A binder at this site on the curlin subunit CsgB from Photobacterium faced a mixed chemical problem: a sheet of strands where nonpolar side chains lay among lysines. Covering the greasy parts meant also accommodating the charges beside them.

Target sequence: MKSYQKLIIPLFLSGISFNVLSGDLAYNELSKLSELQLDYDNISSVKQNGAYNSTATVVQENKYGGLGNTAKVKQSGSRNDAYIAQKGSGNKAYIDQNGDDNYAAVLEDGFDNTGVILQYGSNNKAAIIQKGSKNRGEIAQYGNDNKALIVQKSNVRYFKSDINQTGGQTHVIINGMNKSITVR

Starting nanobody: QVQLVESGGGLAQAGGSLRLSCAASGRTFRIFSMAWFRQPPGKEREFVAAGIFKLGLTYYADSVKGRFTISRDNAKNTVYLQMNSLKPEDTAVYYCAADETYGGYDPDEYDYWGQGTQVTVSS

Folding the sequences together gives this model.
Amino acid sequence: MKSYQKLIIPLFLSGISFNVLSGDLAYNELSKLSELQLDYDNISSVKQNGAYNSTATVVQENKYGGLGNTAKVKQSGSRNDAYIAQKGSGNKAYIDQNGDDNYAAVLEDGFDNTGVILQYGSNNKAAIIQKGSKNRGEIAQYGNDNKALIVQKSNVRYFKSDINQTGGQTHVIINGMNKSITVR
Amino acid sequence: QVQLVESGGGLAQAGGSLRLSCAASGRTFRIFSMAWFRQPPGKEREFVAAGIFKLGLTYYADSVKGRFTISRDNAKNTVYLQMNSLKPEDTAVYYCAADETYGGYDPDEYDYWGQGTQVTVSS
């Protein structure tokens, strides 16, 4: 049975200080979470500060029998919506929402994909979609009303794509669907 | 499980308009992208329009851009295709499609399909 539960779980990582200004720091947070678990189980962590009508949904299926998937969601502020769906093995996803009315989704199908979405402001919308192996995607949105999409599909080649936005911007990167295409 | 049912097809005159509807039911919260495709007589199925409505993003085939509009009514789980300035070459069976991830322009990337609705545009 696939899990489609919305998880509003306050989990505290004792003794860990966070710096939310860097994608490298987000990868560090994911690494710390995966060290808390045996390698074959899925793990998820949802932390909400001052939550009020914010929603986090994590759906994880350890398809293929390998390493578990890792998901982390942090939400500060109101009416934020986070969605992580991981199918496969060893996938990592991190969503950090700080502000109001933000939407973020990381959808991973495959092996050892990593998706990171950082939103600082309001009414920002982002998604990372990864099919294949060893893809890396990062979206950082500062300010308001930004829209971003990264799509990475690969059976033989992996992609690393980054989007950084400062307000009122729309960026779309599509890799691996016969060729890499960046659409504005 | 998601089910899609199209409606609103029929006969139109060139220069006229039609609005197609696609009602989604079942586990619709799983849907990330929705699209319209069409199959003209004797031709392969071709892309018409798609939406990633959670992101506020829409895409159109060049042949319909400026004439067709894809939209969604969140309250009804219904996607529409408003077809204006219709041409005889718009004659086709129109299909609604949905996917839990990004389907883009490729019909093989969509997991859910409706039955299709006929649109016929006469001169």

Every structure and binding effect here was computed rather than measured. Numbering runs sequentially along each chain and follows no antibody scheme.

In the starting model, the binder's F32 (CDR1), L55 (CDR2) and Y102 (CDR3) lay against nonpolar parts of the sheet, while its K54 and E109 formed salt bridges with target D81 and K153. Each step changed the binder and was compared with the baseline, the best design up to that point.

## Step 1: L55Y, G56E, Y59R

With L55Y, G56E and Y59R applied to CDR2, predicted binding went down sharply. L55 had nestled against target Y103, K125, A126, A127 and L149, and G56's backbone had hydrogen-bonded to target K147. Tyrosine may have been too bulky at 55, but the variant could not be placed reliably, so the cause stayed uncertain.

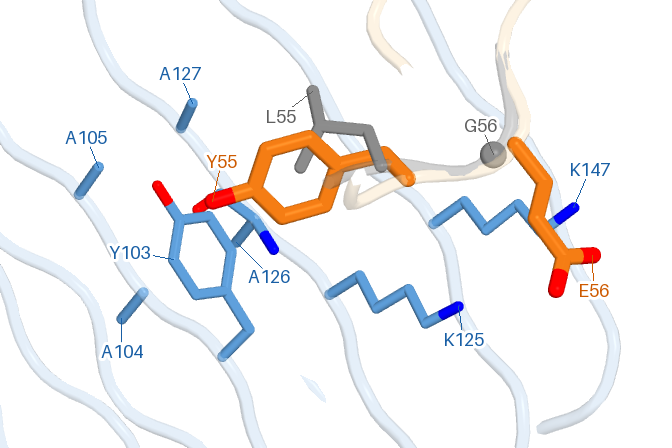
L55Y and G56E, laid onto the earlier pose near target Y103, K125 and K147, with old side chains gray, new ones orange and target residues blue. Dashes in these pictures mark polar contacts in a single prediction; the description keeps to bonds found in a majority of the models.

## Step 2: F32Y, L57V, T101E, Y102F

In silico, F32Y, L57V, T101E and Y102F greatly lowered affinity, leaving no trustworthy pose. F32 had covered target L107, A127 and I129, L57 had touched target L149, and T101 had hydrogen-bonded to target K131. A new hydroxyl at 32 or charge at 101, both beside the nonpolar L107, could have been costly.

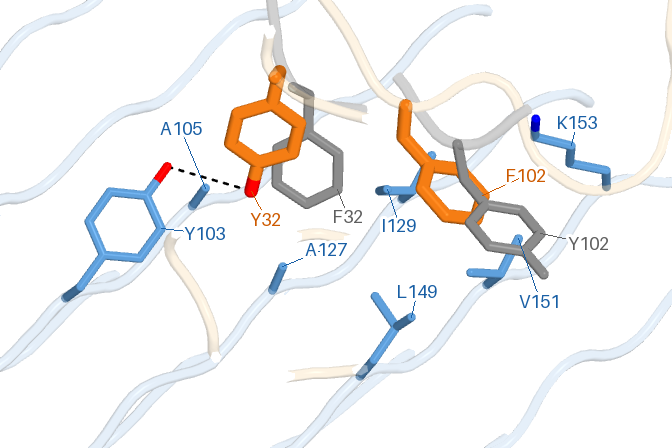
Y102F and F32Y near target A127, I129, L149 and V151.

## Step 3: K54R, G56T, Y102R

The K54R, G56T, Y102R variant's predicted engagement with the target faded badly, and its position was unresolved. Y102 had spread across target I129, L149, V151, I174 and M177. Arginine plausibly suited that greasy patch poorly, especially with target K153 nearby, although the two CDR2 changes could have contributed.

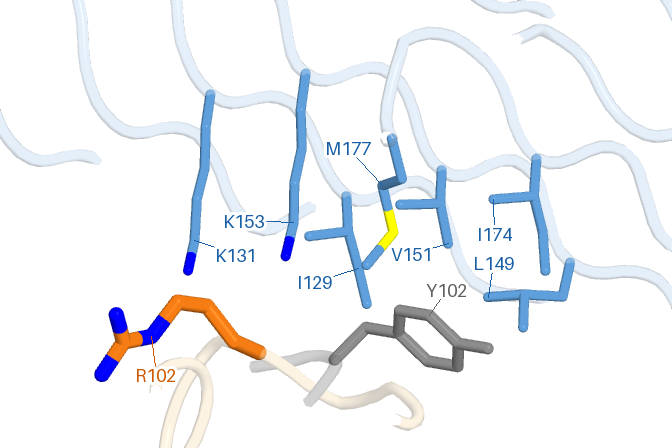
Y102R, laid onto the earlier pose near target I129, V151, K153 and I174.

## Step 4: L55I, G104L

The prediction for L55I with G104L was affinity-reducing. Isoleucine kept position 55 nonpolar but moved its branch closer to the backbone, while leucine replaced a flexible CDR3 glycine that had no stable contact. No dependable pose emerged, and the old contacts did not explain the loss.

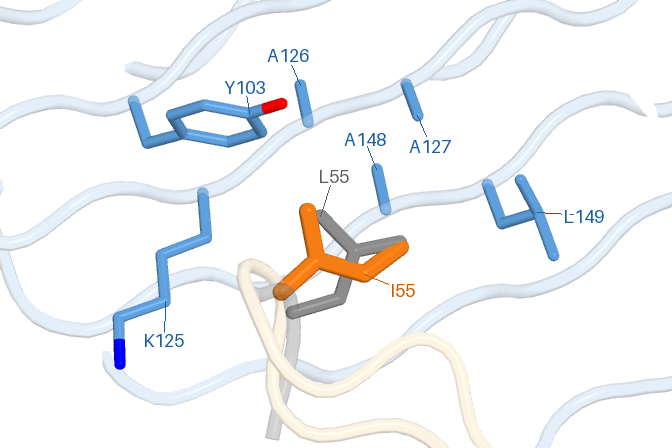
L55I near target Y103, K125, A127 and L149.

## Step 5: F29W, L57A, Y102R, E109M

When F29W, L57A, Y102R and E109M went in, predicted binding fell steeply, with no credible placement. Arginine again replaced the ring at 102, alanine shortened the side chain that had reached target L149, and methionine could not keep E109's salt bridge to target K153. Any of these might have mattered.

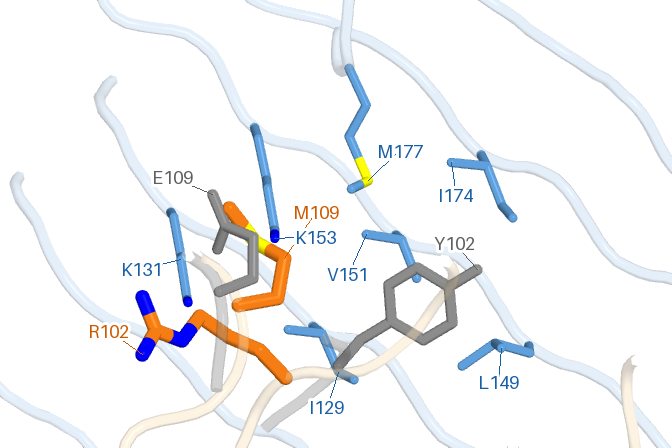
Y102R and E109M, laid onto the earlier pose near target V151, K153 and M177.

## Step 6: R30S, K54R, Y105S, E109D

Modelling indicated that R30S, K54R, Y105S and E109D should lower affinity. R30 and Y105 had made no lasting contacts. The other changes kept their charges but altered the reach of side chains paired with target D81 and K153. Geometry may have suffered, but the pose was too uncertain to tell.

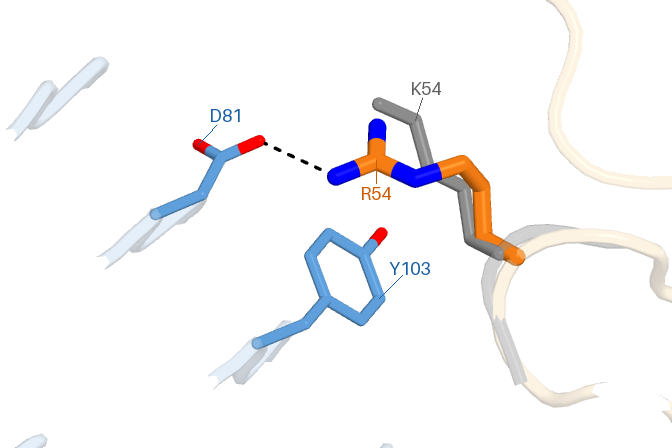
K54R beside target D81 and Y103.

## Step 7: R30V, I52Q, L57Y, Y102A

The R30V, I52Q, L57Y, Y102A variant's modelled hold on the target weakened greatly, and it found no convincing pose. Alanine removed the ring covering the patch around target V151, a likely cost. Beside target L149, I52 also became polar and L57 became bulkier.

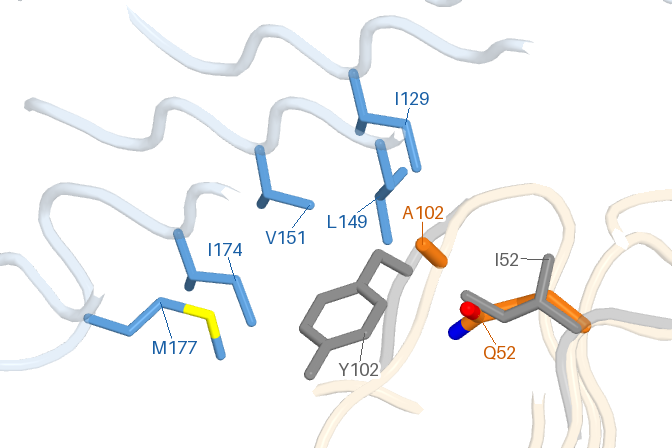
Y102A and I52Q, laid onto the earlier pose near target I129, L149 and V151.

## Step 8: R30G, D108E

R30G with D108E came out affinity-neutral in the prediction. Neither position, one in CDR1 and one in CDR3, contacted the target consistently before or after, which probably explained the tolerance. The starting design remained the baseline.

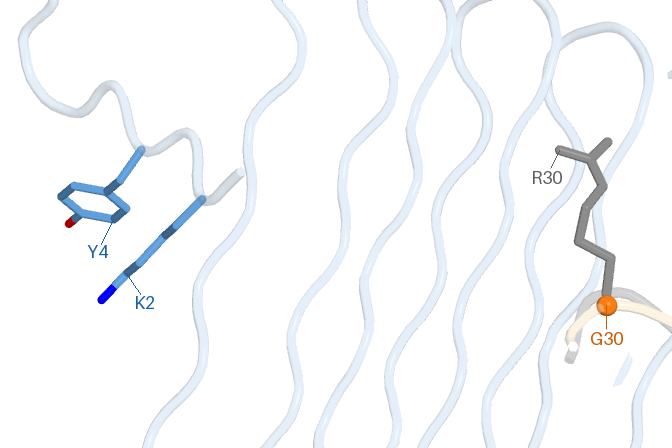
R30G with target K2 and Y4.

## Step 9: F32N, I52L, L55I

Once F32N, I52L and L55I were applied, computed binding dropped heavily, with no reliable pose. The CDR2 changes merely swapped nonpolar isomers. F32N was the more suspect, since a small polar amide was a poor substitute for a ring over target L107, A127 and I129, but it was not tested alone.

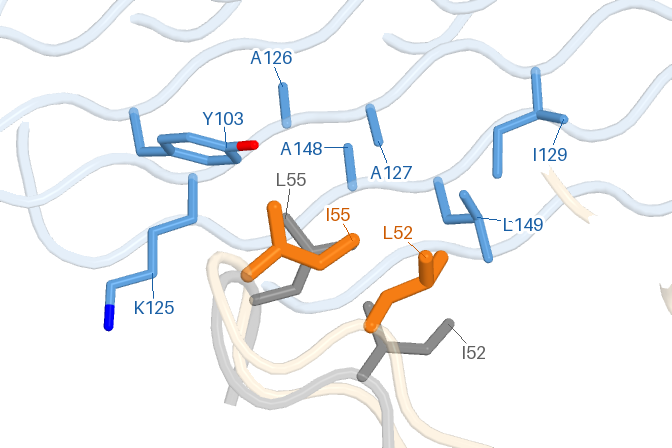
L55I and I52L near target Y103, A127, I129 and L149.

## Step 10: I52P, G103S

In silico, I52P and G103S cut affinity severely and left the pose undetermined. I52 had only grazed target L149, and the binder's G103 had only grazed target M177. Such light contacts did not account for the loss. Adding a proline or removing a glycine may have distorted a loop.

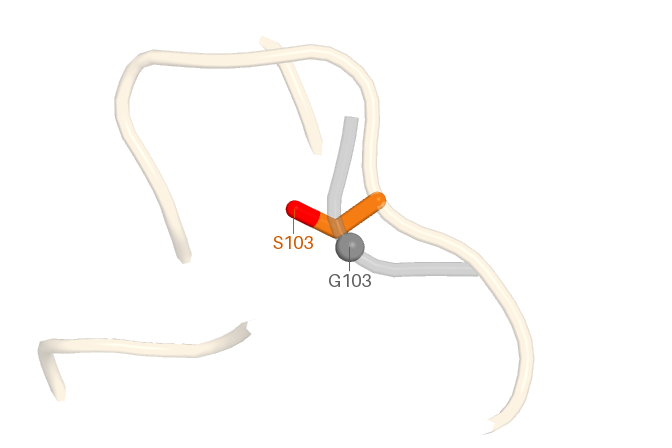
G103S, laid onto the earlier pose, with no target residue close enough to draw.

## Step 11: F29G, F32P, G56S, L57F

The F29G, F32P, G56S, L57F variant's expected engagement fell away markedly, and no pose was convincing. CDR1 lost two aromatic rings, including the one on target L107 and I129, and its shape may have changed. CDR2 gained bulk beside target K147 and L149. These effects could not be separated.

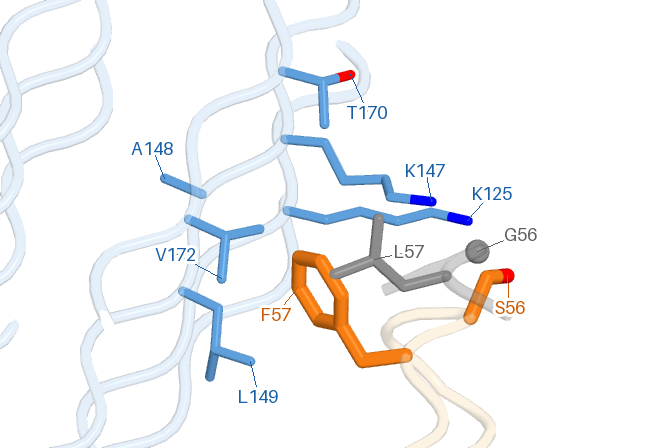
L57F and G56S near target K147, L149 and V172.

## Step 12: S33E, L55I

S33E with L55I was predicted to be affinity-enhancing, and the pair entered the baseline. I55 touched the same target residues as leucine had, from Y103 across to L149. E33 in CDR1 made no persistent contact, and K54 lost its salt bridge to target D81. The contacts did not explain the gain, though they showed that isoleucine could fit despite steps 4 and 9.

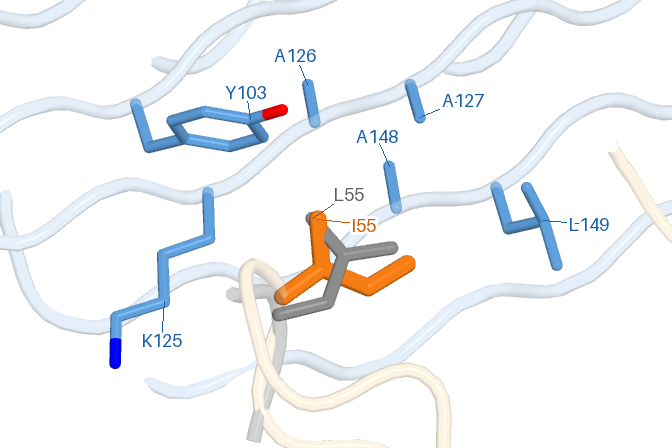
L55I against target Y103, K125, A126, A127 and L149.

## Step 13: Y59F, D106P

With Y59F and D106P added to the new baseline, predicted binding went down. F59 rested on target I181, as tyrosine had in this baseline, and position 106 stayed off the target. However, Y102 lost its own contact with I181, so proline may have rearranged CDR3.

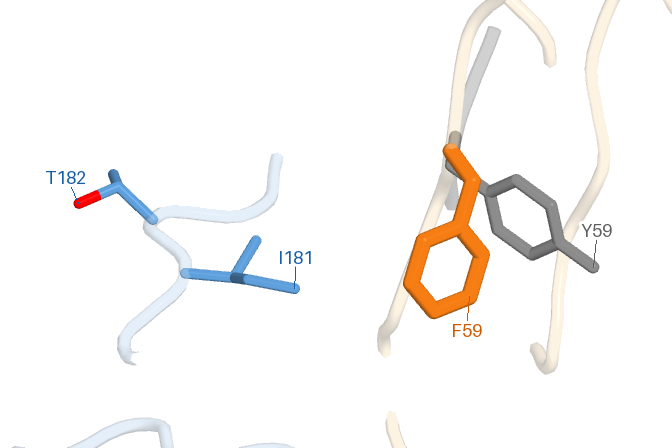
Y59F beside target I181 and T182.

## Step 14: Y59A, T101K, G103Y, E109D

Modelling suggested that Y59A, T101K, G103Y and E109D should lower affinity substantially. T101 had lain on target L107 and I129, whereas lysine sat near target K87, probably a repulsive pairing. The binder's new Y103 touched target K131, A59 met target V183 in place of I181, and D109 kept the salt bridge to target K153.

The pose shifted, bringing framework contacts with target S180, I181 and T182. These apparently did not make up for Y102 losing target I174, M177 and its backbone hydrogen bond to K153.

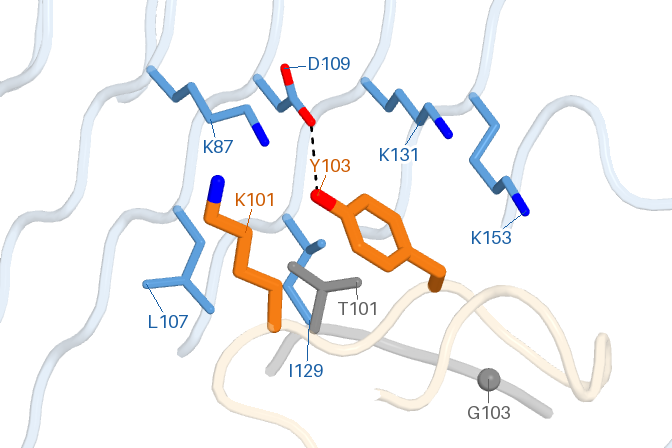
T101K and G103Y near target K87, L107, I129 and K131.

## Step 15: G103V, E109Q

The G103V, E109Q variant's predicted engagement declined steeply. Neutral glutamine gave up the salt bridge to target K153. V103 took up a contact with target V151, while Y102 lost both that contact and its backbone hydrogen bond to K153, and T101 left target I129. Valine may have crowded out its neighbor just as CDR3 lost a charged anchor.

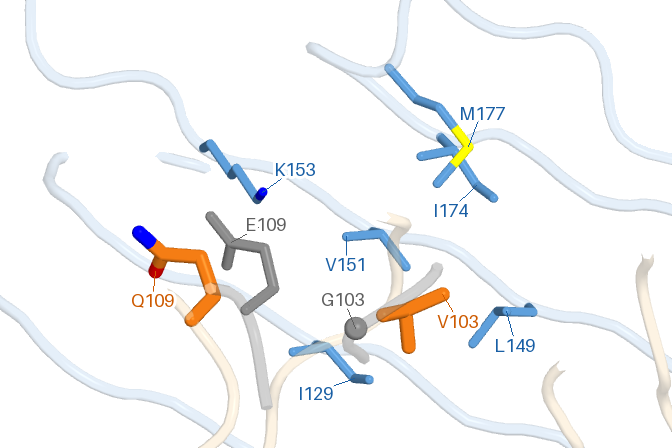
G103V and E109Q near target I129, V151 and K153.

## Step 16: I52F, K54R, G104L, Y105G

The computed verdict on I52F, K54R, G104L and Y105G was strongly affinity-enhancing, and all four joined the baseline. L104 lay on target I174, M177 and I181, a nonpolar patch well suited to leucine, while G105 gave up tyrosine's contacts with target K179 and I181. F52 settled on target L149, which isoleucine had only brushed, and R54 added a hydrogen bond to target Y103.

F32 extended onto target Y103 and A105, and T101 regained its hydrogen bond to target K131, although Y102 lost I174, I181 and its bond to K153. Since G104L had been part of a predicted loss in step 4, context seemed to matter. The glycine at 105 perhaps let leucine turn toward the target.

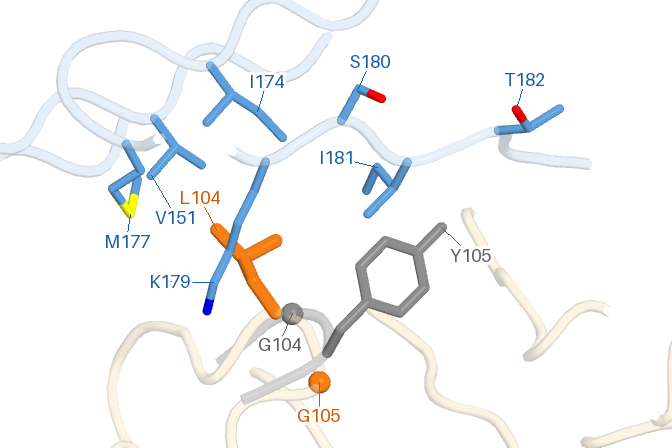
G104L and Y105G near target I174, M177, K179 and I181.

## Step 17: R30G, G56E, D111K

When R30G, G56E and D111K were applied, predicted binding went up, and all three were kept. E56 preserved the backbone hydrogen bond to target K147, added a salt bridge to it and leaned on target K125. An acid suited those lysines, suggesting that step 1's loss arose from its other changes or its context.

R30 had paired with target E61 but also sat near target K87. Glycine removed both attraction and repulsion, and F29 came to rest on target T57 and Y83. K111 made no stable contact. No change could be credited alone.

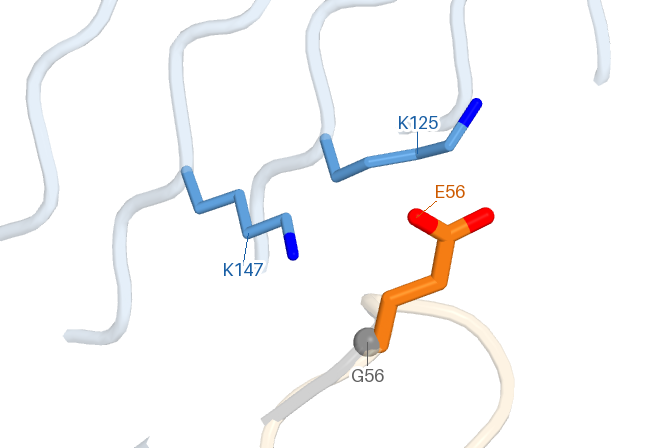
G56E beside target K125 and K147.

## What the target wanted

The best design came from step 17 and carried R30G, S33E, I52F, K54R, L55I, G56E, G104L, Y105G and D111K. Its predicted binding was far better than the start's, with a confidently modelled interface.

Final nanobody: QVQLVESGGGLAQAGGSLRLSCAASGRTFGIFEMAWFRQPPGKEREFVAAGFFRIELTYYADSVKGRFTISRDNAKNTVYLQMNSLKPEDTAVYYCAADETYGLGDPDEYKYWGQGTQVTVSS

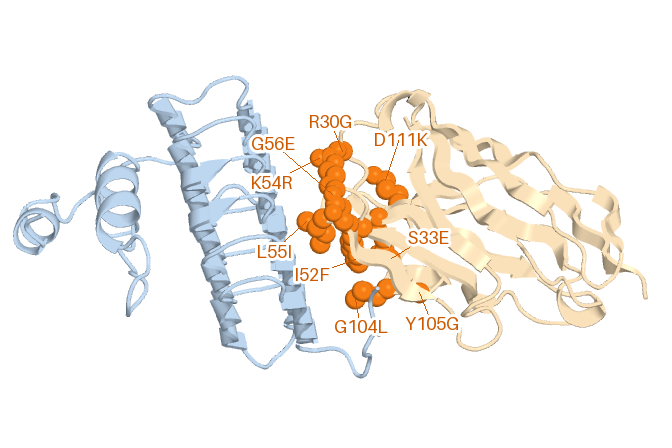
The whole final complex, with the target pale blue, the binder pale orange and side chains that differ from the start as orange spheres.

The predictions favored broad nonpolar coverage. That meant aromatic rings at binder 32 and 102 over the patch running from target L107 through I129 to V151, and F52, I55 and L57 around target L149. Binder L104, followed by glycine, covered target I174, M177 and I181, and F29 reached target Y83.

Around that core, the models favored acids facing lysines: binder E56 with target K147, E100 with K87 and E109 with K153. Hydrogen bonds came from binder R54 to target Y103, T101 to K131 and the backbone of T58 to R184.

The predictions argued against small or polar replacements for the rings at 32 and 102, positive charge near target K87, losing the acid at 109 and replacing the glycine at binder 103. Because changes always came in groups, each of these preferences remained an inference.